# Fitting a nanobody to a nucleotidyltransferase surface

The surface this nanobody covers combines a cluster of aspartates, a patch of aromatic and aliphatic side chains, and neighbouring loops and helices. It belongs to a polymerase beta nucleotidyltransferase domain-containing protein from Bacillota.

Target sequence: MIPFIEEIEDIKNQLIKLYNPSKIILFGSCAKGIAKKDSDIDLCVIGDYDNKKNRLMDMLINIESYRDIDFILYRETEWIKYIQDTATFASLINREGVVLYG

Starting nanobody: QVQLVESGGALVQPGGSLRLSCAASGFISRIRLMRWYRQAPGKEREWVAAIMIKAGSATYEDSVKGRFTISRDDARNTVYLQMNSLKPEDTAVYYCAALDSEALWSESPDYGEDHWGQGTQVTVSS

Structure prediction before any mutation:
């Protein structure tokens, strides 16, 4: 069972509207069903962008939420490469996360 | 900054067990992933195990699956590597490494560990 599902769905819809990502994955404590009242929402967003730092800053400014969100971004080409290597953070997200979109 | 200190390395017989510790101190709230690596004499350093700090999810290199377990103790800010059924081939200096949130924002996020320990020696011999 995913905690905070209404808020997570709202954040997902904002991300789709503003950035048109190819995939959104919930990971961390919310995805494992062990989140506490003040837990962050951990979201992996896969999509196309020129500069990661600029995209992250834009997302932090423009995505509205009551909870803190911890965004992790990958380009599609990075994602495909990294999930084949079990040593990567991406591979852990791919194995343990809940796909919300894409 | 983050400091990592490994401990628990020892001489053990084949088939024995050992628990390594990696104690983290300093600015630790940004750590996302902890990994163990090992380096045998004359060989390149190789990855052994990793744990996602928030979720506790773990992954292992194939040769240690079923024998090694990575875990964490939040109260002590410590990550452990429980090594069972030890073999002479496990002889190495074991290092812990941390990947923080700043490294994940870089253009090459998943391979850029920012913080390393000094290492602890594990020797498995009869």
């Amino acid at each position: 069972m995913i905690p905070f599902i209404e808020e997570i769905e709202d954040i997902k819809n904002q991300l789709i509207k503003l950035y048109n990502p190819s995939k959104i994955i919930l990971f961390g404590s919310c995805a494992k069903g062990i989140a506490k009242k003040d837990s962050d929402i951990d979201l992996c967003v896969i999509g196309d962008y020129d500069n990661k730092k600029n995209r992250l800053m834009d997302m932090l400014i423009n995505i509205e939420s009551y909870r803190d969100i911890d965004f992790i971004l990958y380009r599609e080409t990075e994602w495909i490469k990294y999930i084949q290597d079990t040593a990567t953070f991406a591979s852990l997200i791919n194995r343990e996360g809940v796909v919300l979109y894409g | 900054q983050v400091q990592l200190v490994e401990s628990g390395g020892a001489l053990v017989q084949p088939g024995g067990s050992l628990r390594l510790s990696c104690a983290a101190s300093g600015f630790i709230s940004r750590i996302r992933l902890m990994r163990w690596y090992r380096q045998a004499p004359g060989k390149e350093r190789e990855w052994v195990a990793a744990i996602m700090i928030k979720a506790g999810s773990a992954t292992y290199e194939d040769s240690v699956k079923g024998r090694f377990t990575i875990s964490r103790d939040d109260a002590r800010n410590t990550v452990y590597l429980q090594m069972n059924s030890l073999k002479p081939e496990d002889t190495a200096v074991y290092y812990c490494a941390a990947l923080d949130s700043e490294a994940l924002w870089s253009e090459s996020p998943d391979y850029g560990e920012d913080h390393w320990g000094q290492g602890t020696q594990v020797t498995v011999s009869s």

All structures and outcomes here are computed predictions, and none has been checked by experiment. Numbering runs sequentially along each chain rather than following an antibody scheme. Substitutions are always in the binder, and the starting design is the first running best.

## 1. Arg32Tyr + Leu33Trp

Q: In CDR1, Arg32 forms a salt bridge with target Asp70, and both it and Leu33 rest against target Phe89. What do aromatic replacements do?

A: They are expected to hurt. The variant cannot be placed reliably, though lost charge pairing and added bulk are plausible causes.

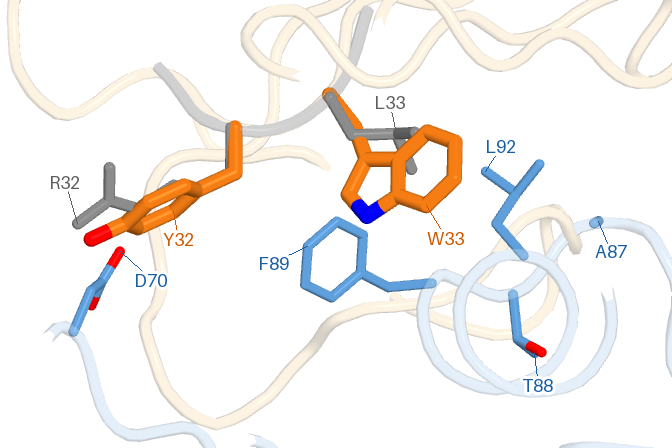
Arg32Tyr + Leu33Trp overlaid on the earlier pose near target Asp70 and Phe89, with old side chains gray, new ones orange and target residues blue. Throughout, dashed lines are the polar contacts of just the one model drawn; the description keeps to bonds found in a majority of the models.

## 2. Arg35Asn + Ser108Phe

Q: Arg35 in CDR1 hydrogen-bonds to the backbone of target Ala87, while Ser108 in CDR3 grazes target Tyr82. How does this pair fare?

A: It is expected to hurt, and no dependable pose emerges. Asparagine may be too short to reach that backbone, or phenylalanine may crowd the tyrosine.

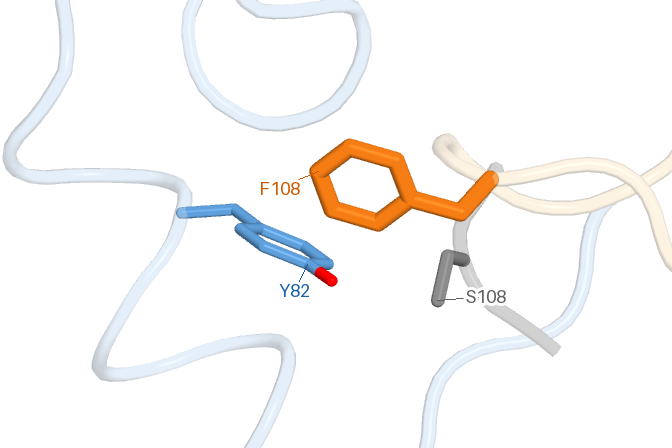
Ser108Phe beside target Tyr82.

## 3. Ala55Gly + Trp105Asn

Q: Ala55 in CDR2 touches target Gly28 and Lys32, bonding to the lysine through its backbone. Trp105 in CDR3 lies against target Leu56, Met57 and Leu60. What if both shrink?

A: This is expected to help greatly, and the variant becomes the running best. Gly55 keeps the backbone bond. Asn105 still touches target Leu56 and now hydrogen-bonds to the backbone of target Phe71 and Leu73, while binder Lys54 settles against target Asp42. An amide probably suits this strand's exposed backbone, although the glycine may share the credit.

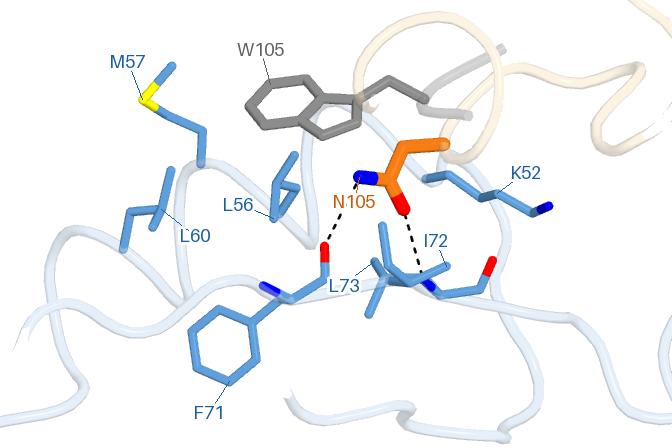
Trp105Asn among target Leu56, Met57, Leu60, Phe71 and Leu73.

## 4. Lys54Tyr + Ala58Ser

Q: In CDR2, Lys54 forms salt bridges with target Asp40, Asp42 and Asp70, and the backbone of Ala58 bonds to target Arg95. What follows from replacing them?

A: The change is expected to hurt. Ser58 keeps its backbone bond, but Tyr54 only brushes target Gly28 and Ser29. Taking a positive charge away from the aspartates is the likely cost.

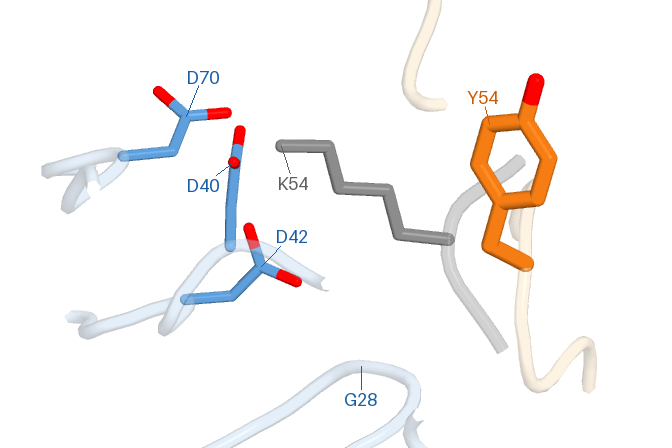
Lys54Tyr with target Asp40, Asp42 and Asp70.

## 5. Leu33Arg + Thr59Asn

Q: Leu33 contacts target Phe89, and Thr59 in CDR2 touches target Leu92 and bonds to the backbone of target Thr86. Do more polar residues suit these sites?

A: Together they are expected to hurt badly. Yet those contacts survive, and Asn59 adds hydrogen bonds to target Ser91 and Arg95. The contacts do not explain the result, though holding a charge against a hydrophobic patch may be costly.

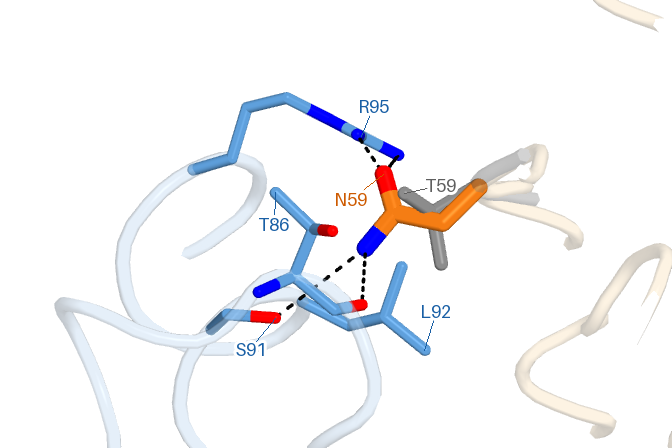
Thr59Asn near target Thr86, Ser91, Leu92 and Arg95.

## 6. Glu107Ala + Tyr111Pro

Q: In CDR3, Glu107 pairs with target Arg75 but sits near the like charge of target Glu78. Tyr111 touches target Tyr82 and Thr88 and bonds to target Asp85. What happens without these side chains?

A: Little change is expected, and the running best stays. Ala107 bonds to target Arg75 through its backbone, Pro111 makes no lasting contact, and binder Asp110 loses some of its own. Relief of charge repulsion may offset the losses.

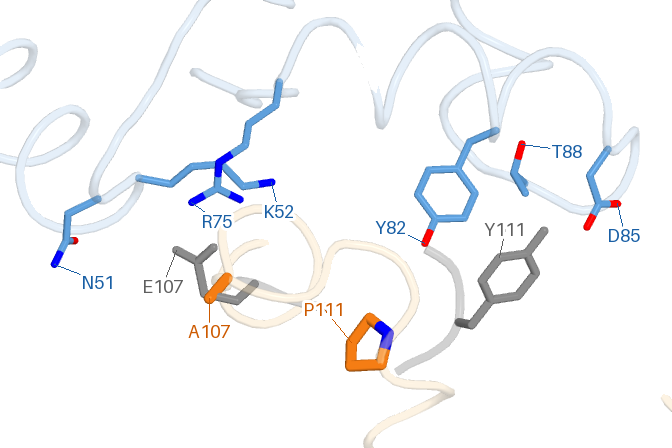
Glu107Ala + Tyr111Pro with target Arg75, Tyr82, Asp85 and Thr88.

## 7. Leu33Val + Asp110Ser

Q: Leu33 meets target Phe89. Asp110 in CDR3 nestles among target Tyr74, Tyr82, Thr88 and Phe89, hydrogen-bonding to target Tyr74 and the backbone of target Phe89 and Ala90. What does shortening both do?

A: It is expected to hurt severely, and the pose becomes uncertain. Serine probably cannot reproduce the carboxylate's hydrogen bonds, though valine may also contribute.

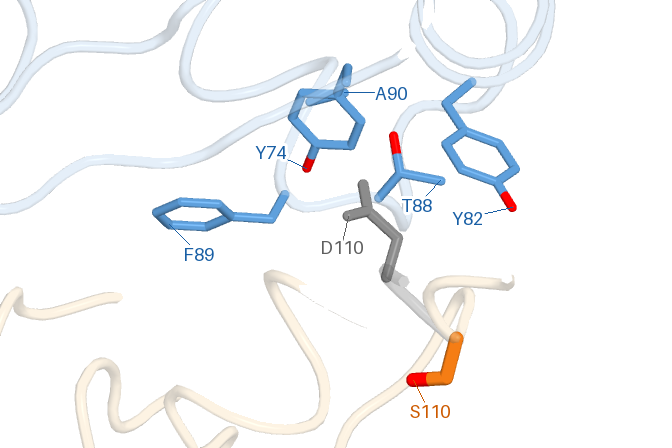
Asp110Ser with target Tyr74, Phe89 and Ala90.

## 8. Glu102Asp + Asn105Arg

Q: Glu102 in CDR3 has no stable partner on the target, whereas Asn105 bonds to the backbone of target Phe71 and Leu73. How do the replacements compare?

A: They are expected to hurt a great deal. Asp102 remains unengaged, and Arg105 touches target Leu56 without the strand bonds, which is the likelier cause. Binder Thr59 also trades its bond to target Thr86 for one to target Arg95.

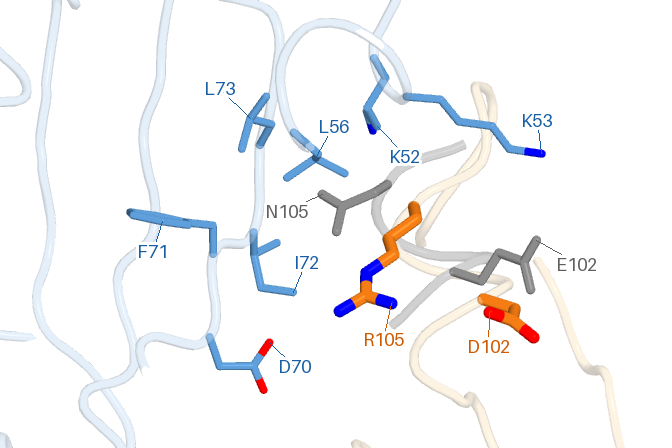
Glu102Asp + Asn105Arg with target Leu56, Phe71 and Leu73.

## 9. Leu104Phe + Asp110Glu

Q: Leu104 in CDR3 sits against target Ile72 and Phe89, and Asp110 bonds to target Tyr74, Phe89 and Ala90. What if each grows but keeps its character?

A: The enlargement is expected to hurt. Most contacts persist, and Phe104 gains a backbone bond to target Lys52, but neither Glu110 nor binder Pro109 now packs against target Tyr74. The larger residues may disturb the loop's fit.

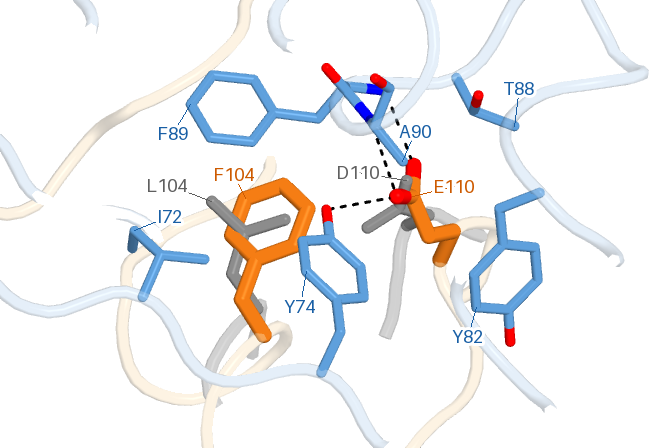
Leu104Phe + Asp110Glu around target Ile72, Tyr74 and Phe89.

## 10. Leu33Ile + Ser106Gln

Q: Leu33 leans on target Phe89, and Ser106 in CDR3 bonds through its backbone to target Lys52. What comes of these modest substitutions?

A: They are expected to hurt considerably. Both contacts remain and Ile33 also reaches target Leu92, but binder Gly55 and Ser57 lose their bonds to target Lys32, as does binder Thr59 to target Thr86. Isoleucine's branching near the backbone may nudge CDR2 aside.

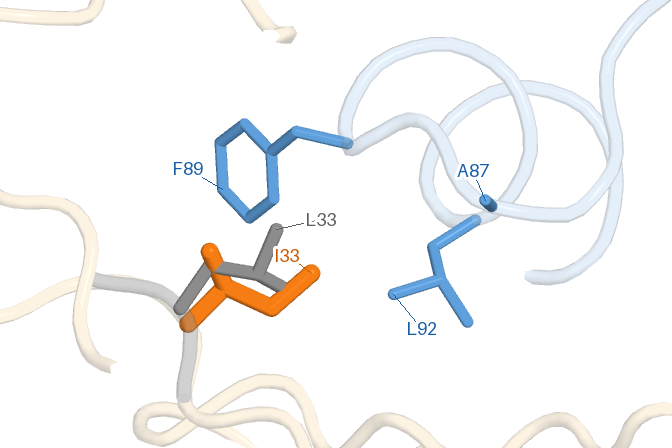
Leu33Ile beside target Phe89 and Leu92.

## 11. Arg32Lys + Leu104Glu

Q: Arg32 pairs with target Asp70, and Leu104 covers target Ile72 and Phe89. What if one keeps its charge and the other acquires one?

A: This is expected to hurt sharply, with no trustworthy pose. A carboxylate is probably a poor match for that hydrophobic surface, and lysine may not replace arginine's broad, flat tip.

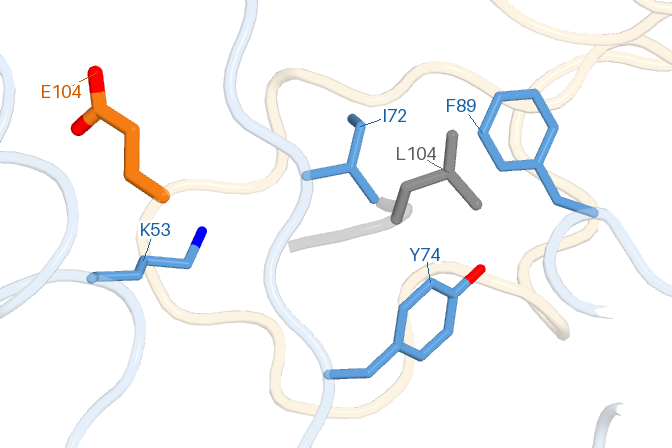
Leu104Glu overlaid on the earlier pose near target Ile72 and Phe89.

## 12. Arg35Tyr + Glu102Asp

Q: Arg35 bonds to the backbone of target Ala87, and Glu102 makes no consistent contact. How does this variant compare?

A: It is expected to hurt markedly. Tyr35 only skims target Ala87, Asp102 stays free, and binder Gly55 and Ser57 let go of target Lys32. A rigid ring may miss the backbone bond and displace CDR2. Glu102Asp also appears in variant 8, so it cannot be assumed harmless.

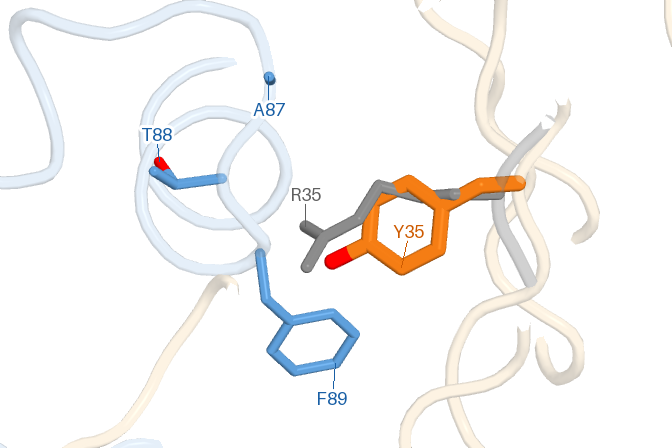
Arg35Tyr near target Ala87, Thr88 and Phe89.

## 13. Leu104Tyr + Asp110Ile

Q: Leu104 contacts target Ile72 and Phe89, while Asp110 makes its hydrogen bonds amid the target's aromatic rings. Do tyrosine and isoleucine suit these surroundings?

A: The pair is expected to hurt heavily, leaving the pose unresolved. Isoleucine's side chain cannot hydrogen-bond, which probably matters, and tyrosine may be too bulky.

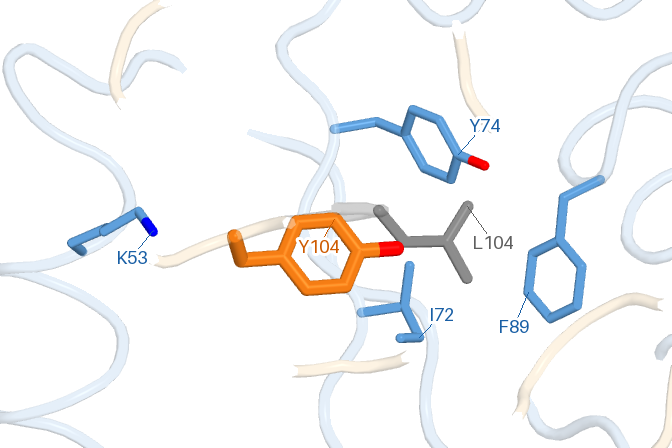
Leu104Tyr overlaid on the earlier pose near target Ile72, Tyr74 and Phe89.

## 14. Gly55Glu + Ser106Glu

Q: Gly55 and Ser106 use their backbones to bond to target Lys32 and Lys52, respectively. What do acids beside these lysines do?

A: They are expected to hurt. Neither forms a salt bridge. Glu106 keeps its backbone bond, while Glu55 touches target Lys32, bonds to the backbone of target Gly28 and approaches target Asp42. Repulsion from that aspartate may outweigh its new salt bridge with binder Arg32.

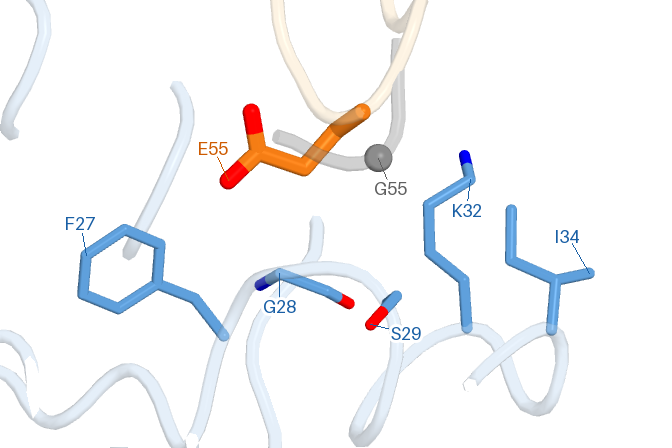
Gly55Glu beside target Gly28 and Lys32.

## 15. Glu107Asp + Pro109Gly

Q: Glu107 lies near both target Arg75 and Glu78, and Pro109 in CDR3 rests on target Tyr74, Glu78 and Tyr82. What do a shorter acid and a freer backbone bring?

A: They are expected to help substantially, giving a new running best. Asp107 keeps the salt bridge to target Arg75 without the nearby like charge. Gly109 makes only glancing contact, but the backbones of binder Ser108 and Asp110 now bond to target Tyr82. Reduced repulsion, a better-seated loop or both could be responsible.

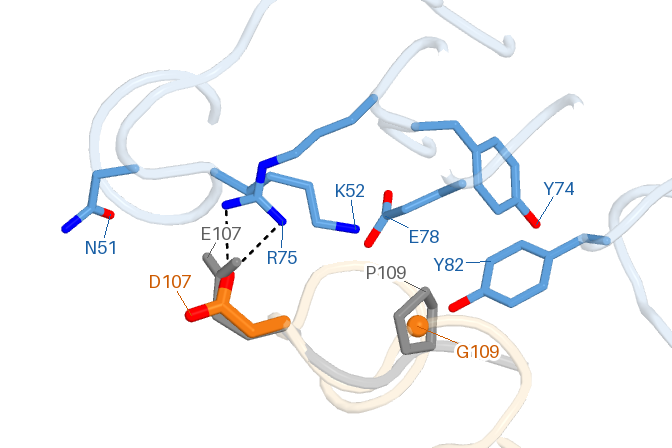
Glu107Asp + Pro109Gly with target Arg75, Glu78 and Tyr82.

## 16. Met52Ile + Ser106Trp

Q: Met52 in CDR2 reaches target Phe27, Phe89, Leu92 and Ile93, and the Ser106 backbone bonds to target Lys52. How do these hydrophobic replacements fare?

A: They are expected to hurt greatly. Trp106 keeps its bond and touches target Lys53, but Ile52 loses target Phe27 and Ile93, and binder Lys54 parts from target Asp70. Methionine's long, flexible chain probably fills this patch better.

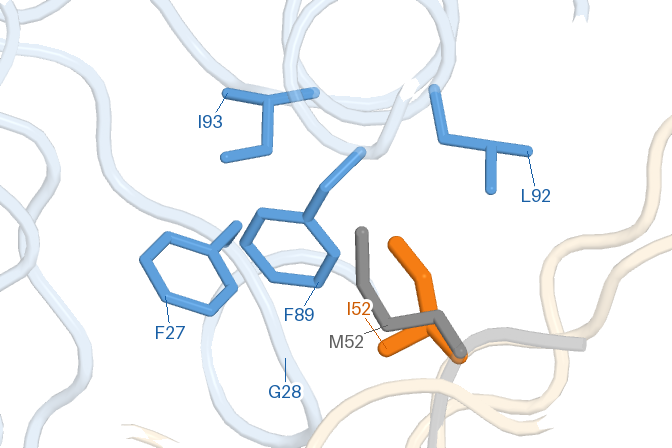
Met52Ile among target Phe27, Phe89, Leu92 and Ile93.

## 17. Thr59Gln + Tyr111Trp

Q: Thr59 touches target Leu92, and Tyr111 contacts target Tyr82 and Thr88 while bonding to target Asp85. What is the effect of enlarging both?

A: It is expected to hurt. Gln59 gains bonds to target Thr86 and Ser91, but Trp111 lies on target Ala87 and Thr88, giving up its other partners. Losing the tyrosine hydroxyl, along with contacts from binder Trp47, Met52 and Ser106, may outweigh the gains.

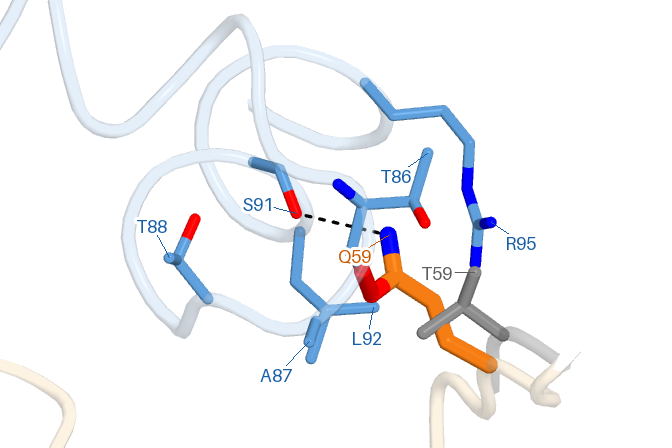
Thr59Gln near target Thr86, Ser91 and Leu92.

## 18. Lys54Thr + Asn105Glu

Q: Lys54 pairs with the target's aspartate cluster, and Asn105 bonds to the backbone of target Phe71 and Leu73. Can other polar residues serve?

A: These are expected to hurt. Thr54 hydrogen-bonds to target Asp42 but forms no salt bridges. Glu105 touches target Lys53 and Leu56 without the strand bonds, and binder Asp107 loses its salt bridge. The missing positive charge and amide donor probably both count.

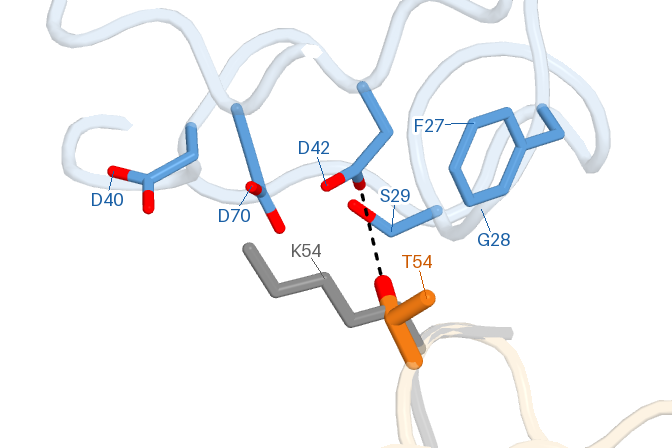
Lys54Thr with target Asp40, Asp42 and Asp70.

## 19. Gly56Trp + Asp110Leu

Q: Gly56 in CDR2 scarcely meets target Lys32, and Asp110 bonds to target Tyr74, Tyr82, Phe89 and Ala90. What does added hydrophobic surface do?

A: Here it is expected to hurt severely. Trp56 lies against target Lys32 and Glu96, but Leu110 retains only packing with target Tyr82, and binder Lys54 separates from target Asp42. The lost polar network is the likeliest explanation.

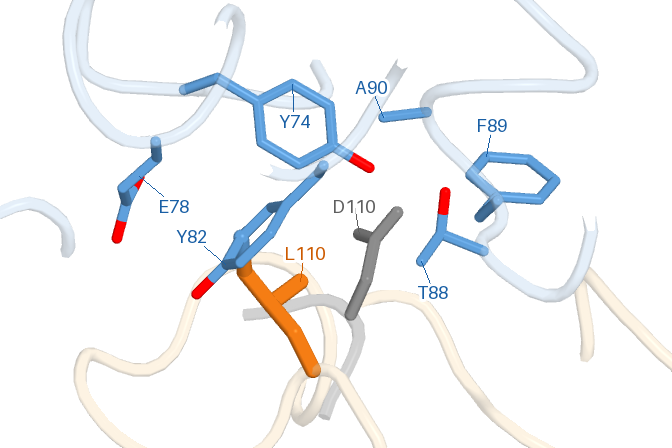
Asp110Leu among target Tyr74, Tyr82, Phe89 and Ala90.

## What this target wants

The best design overall is variant 15, carrying Ala55Gly + Trp105Asn + Glu107Asp + Pro109Gly. Its interface is confidently modelled and predicted to be far better than the starting one.

Final sequence: QVQLVESGGALVQPGGSLRLSCAASGFISRIRLMRWYRQAPGKEREWVAAIMIKGGSATYEDSVKGRFTISRDDARNTVYLQMNSLKPEDTAVYYCAALDSEALNSDSGDYGEDHWGQGTQVTVSS

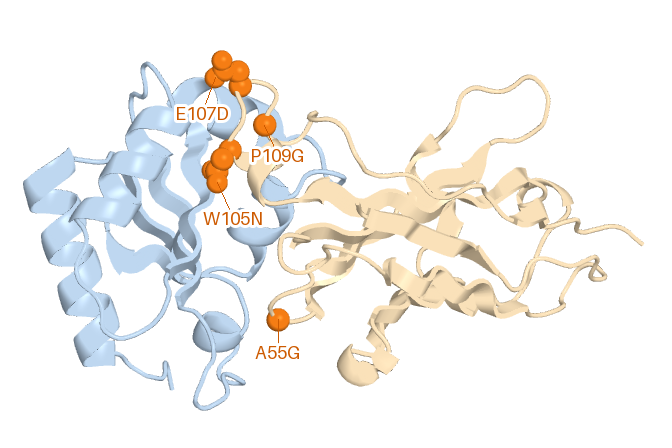
The final complex, with the target pale blue, the binder pale orange and side chains that differ from the start as orange spheres.

Because substitutions come in pairs, preferences at single positions are inferences. In the binder's CDR3, the predictions favor short polar side chains: Asn105 for the backbone of target Phe71 and Leu73, Asp107 for target Arg75 alongside a flexible Gly109, and Asp110 for target Tyr74 and the backbone of target Phe89 and Ala90.

They also favor positive binder residues, Arg32 and Lys54, facing the aspartates, with a small residue at binder position 55. Binder Leu33, Met52 and Leu104 supply nonpolar packing around target Phe89, while binder Arg35, framework Trp47 and Tyr111 hold the target loop from Asp85 to Thr88.

The predictions argue against replacing binder Asp110, putting an acid beside the aspartate cluster, and adding charge, rings or different branching around target Phe89. Extra hydrogen bonds from binder position 59 do not rescue the variants that carry them, so a new contact is best weighed against what the rest of the interface loses.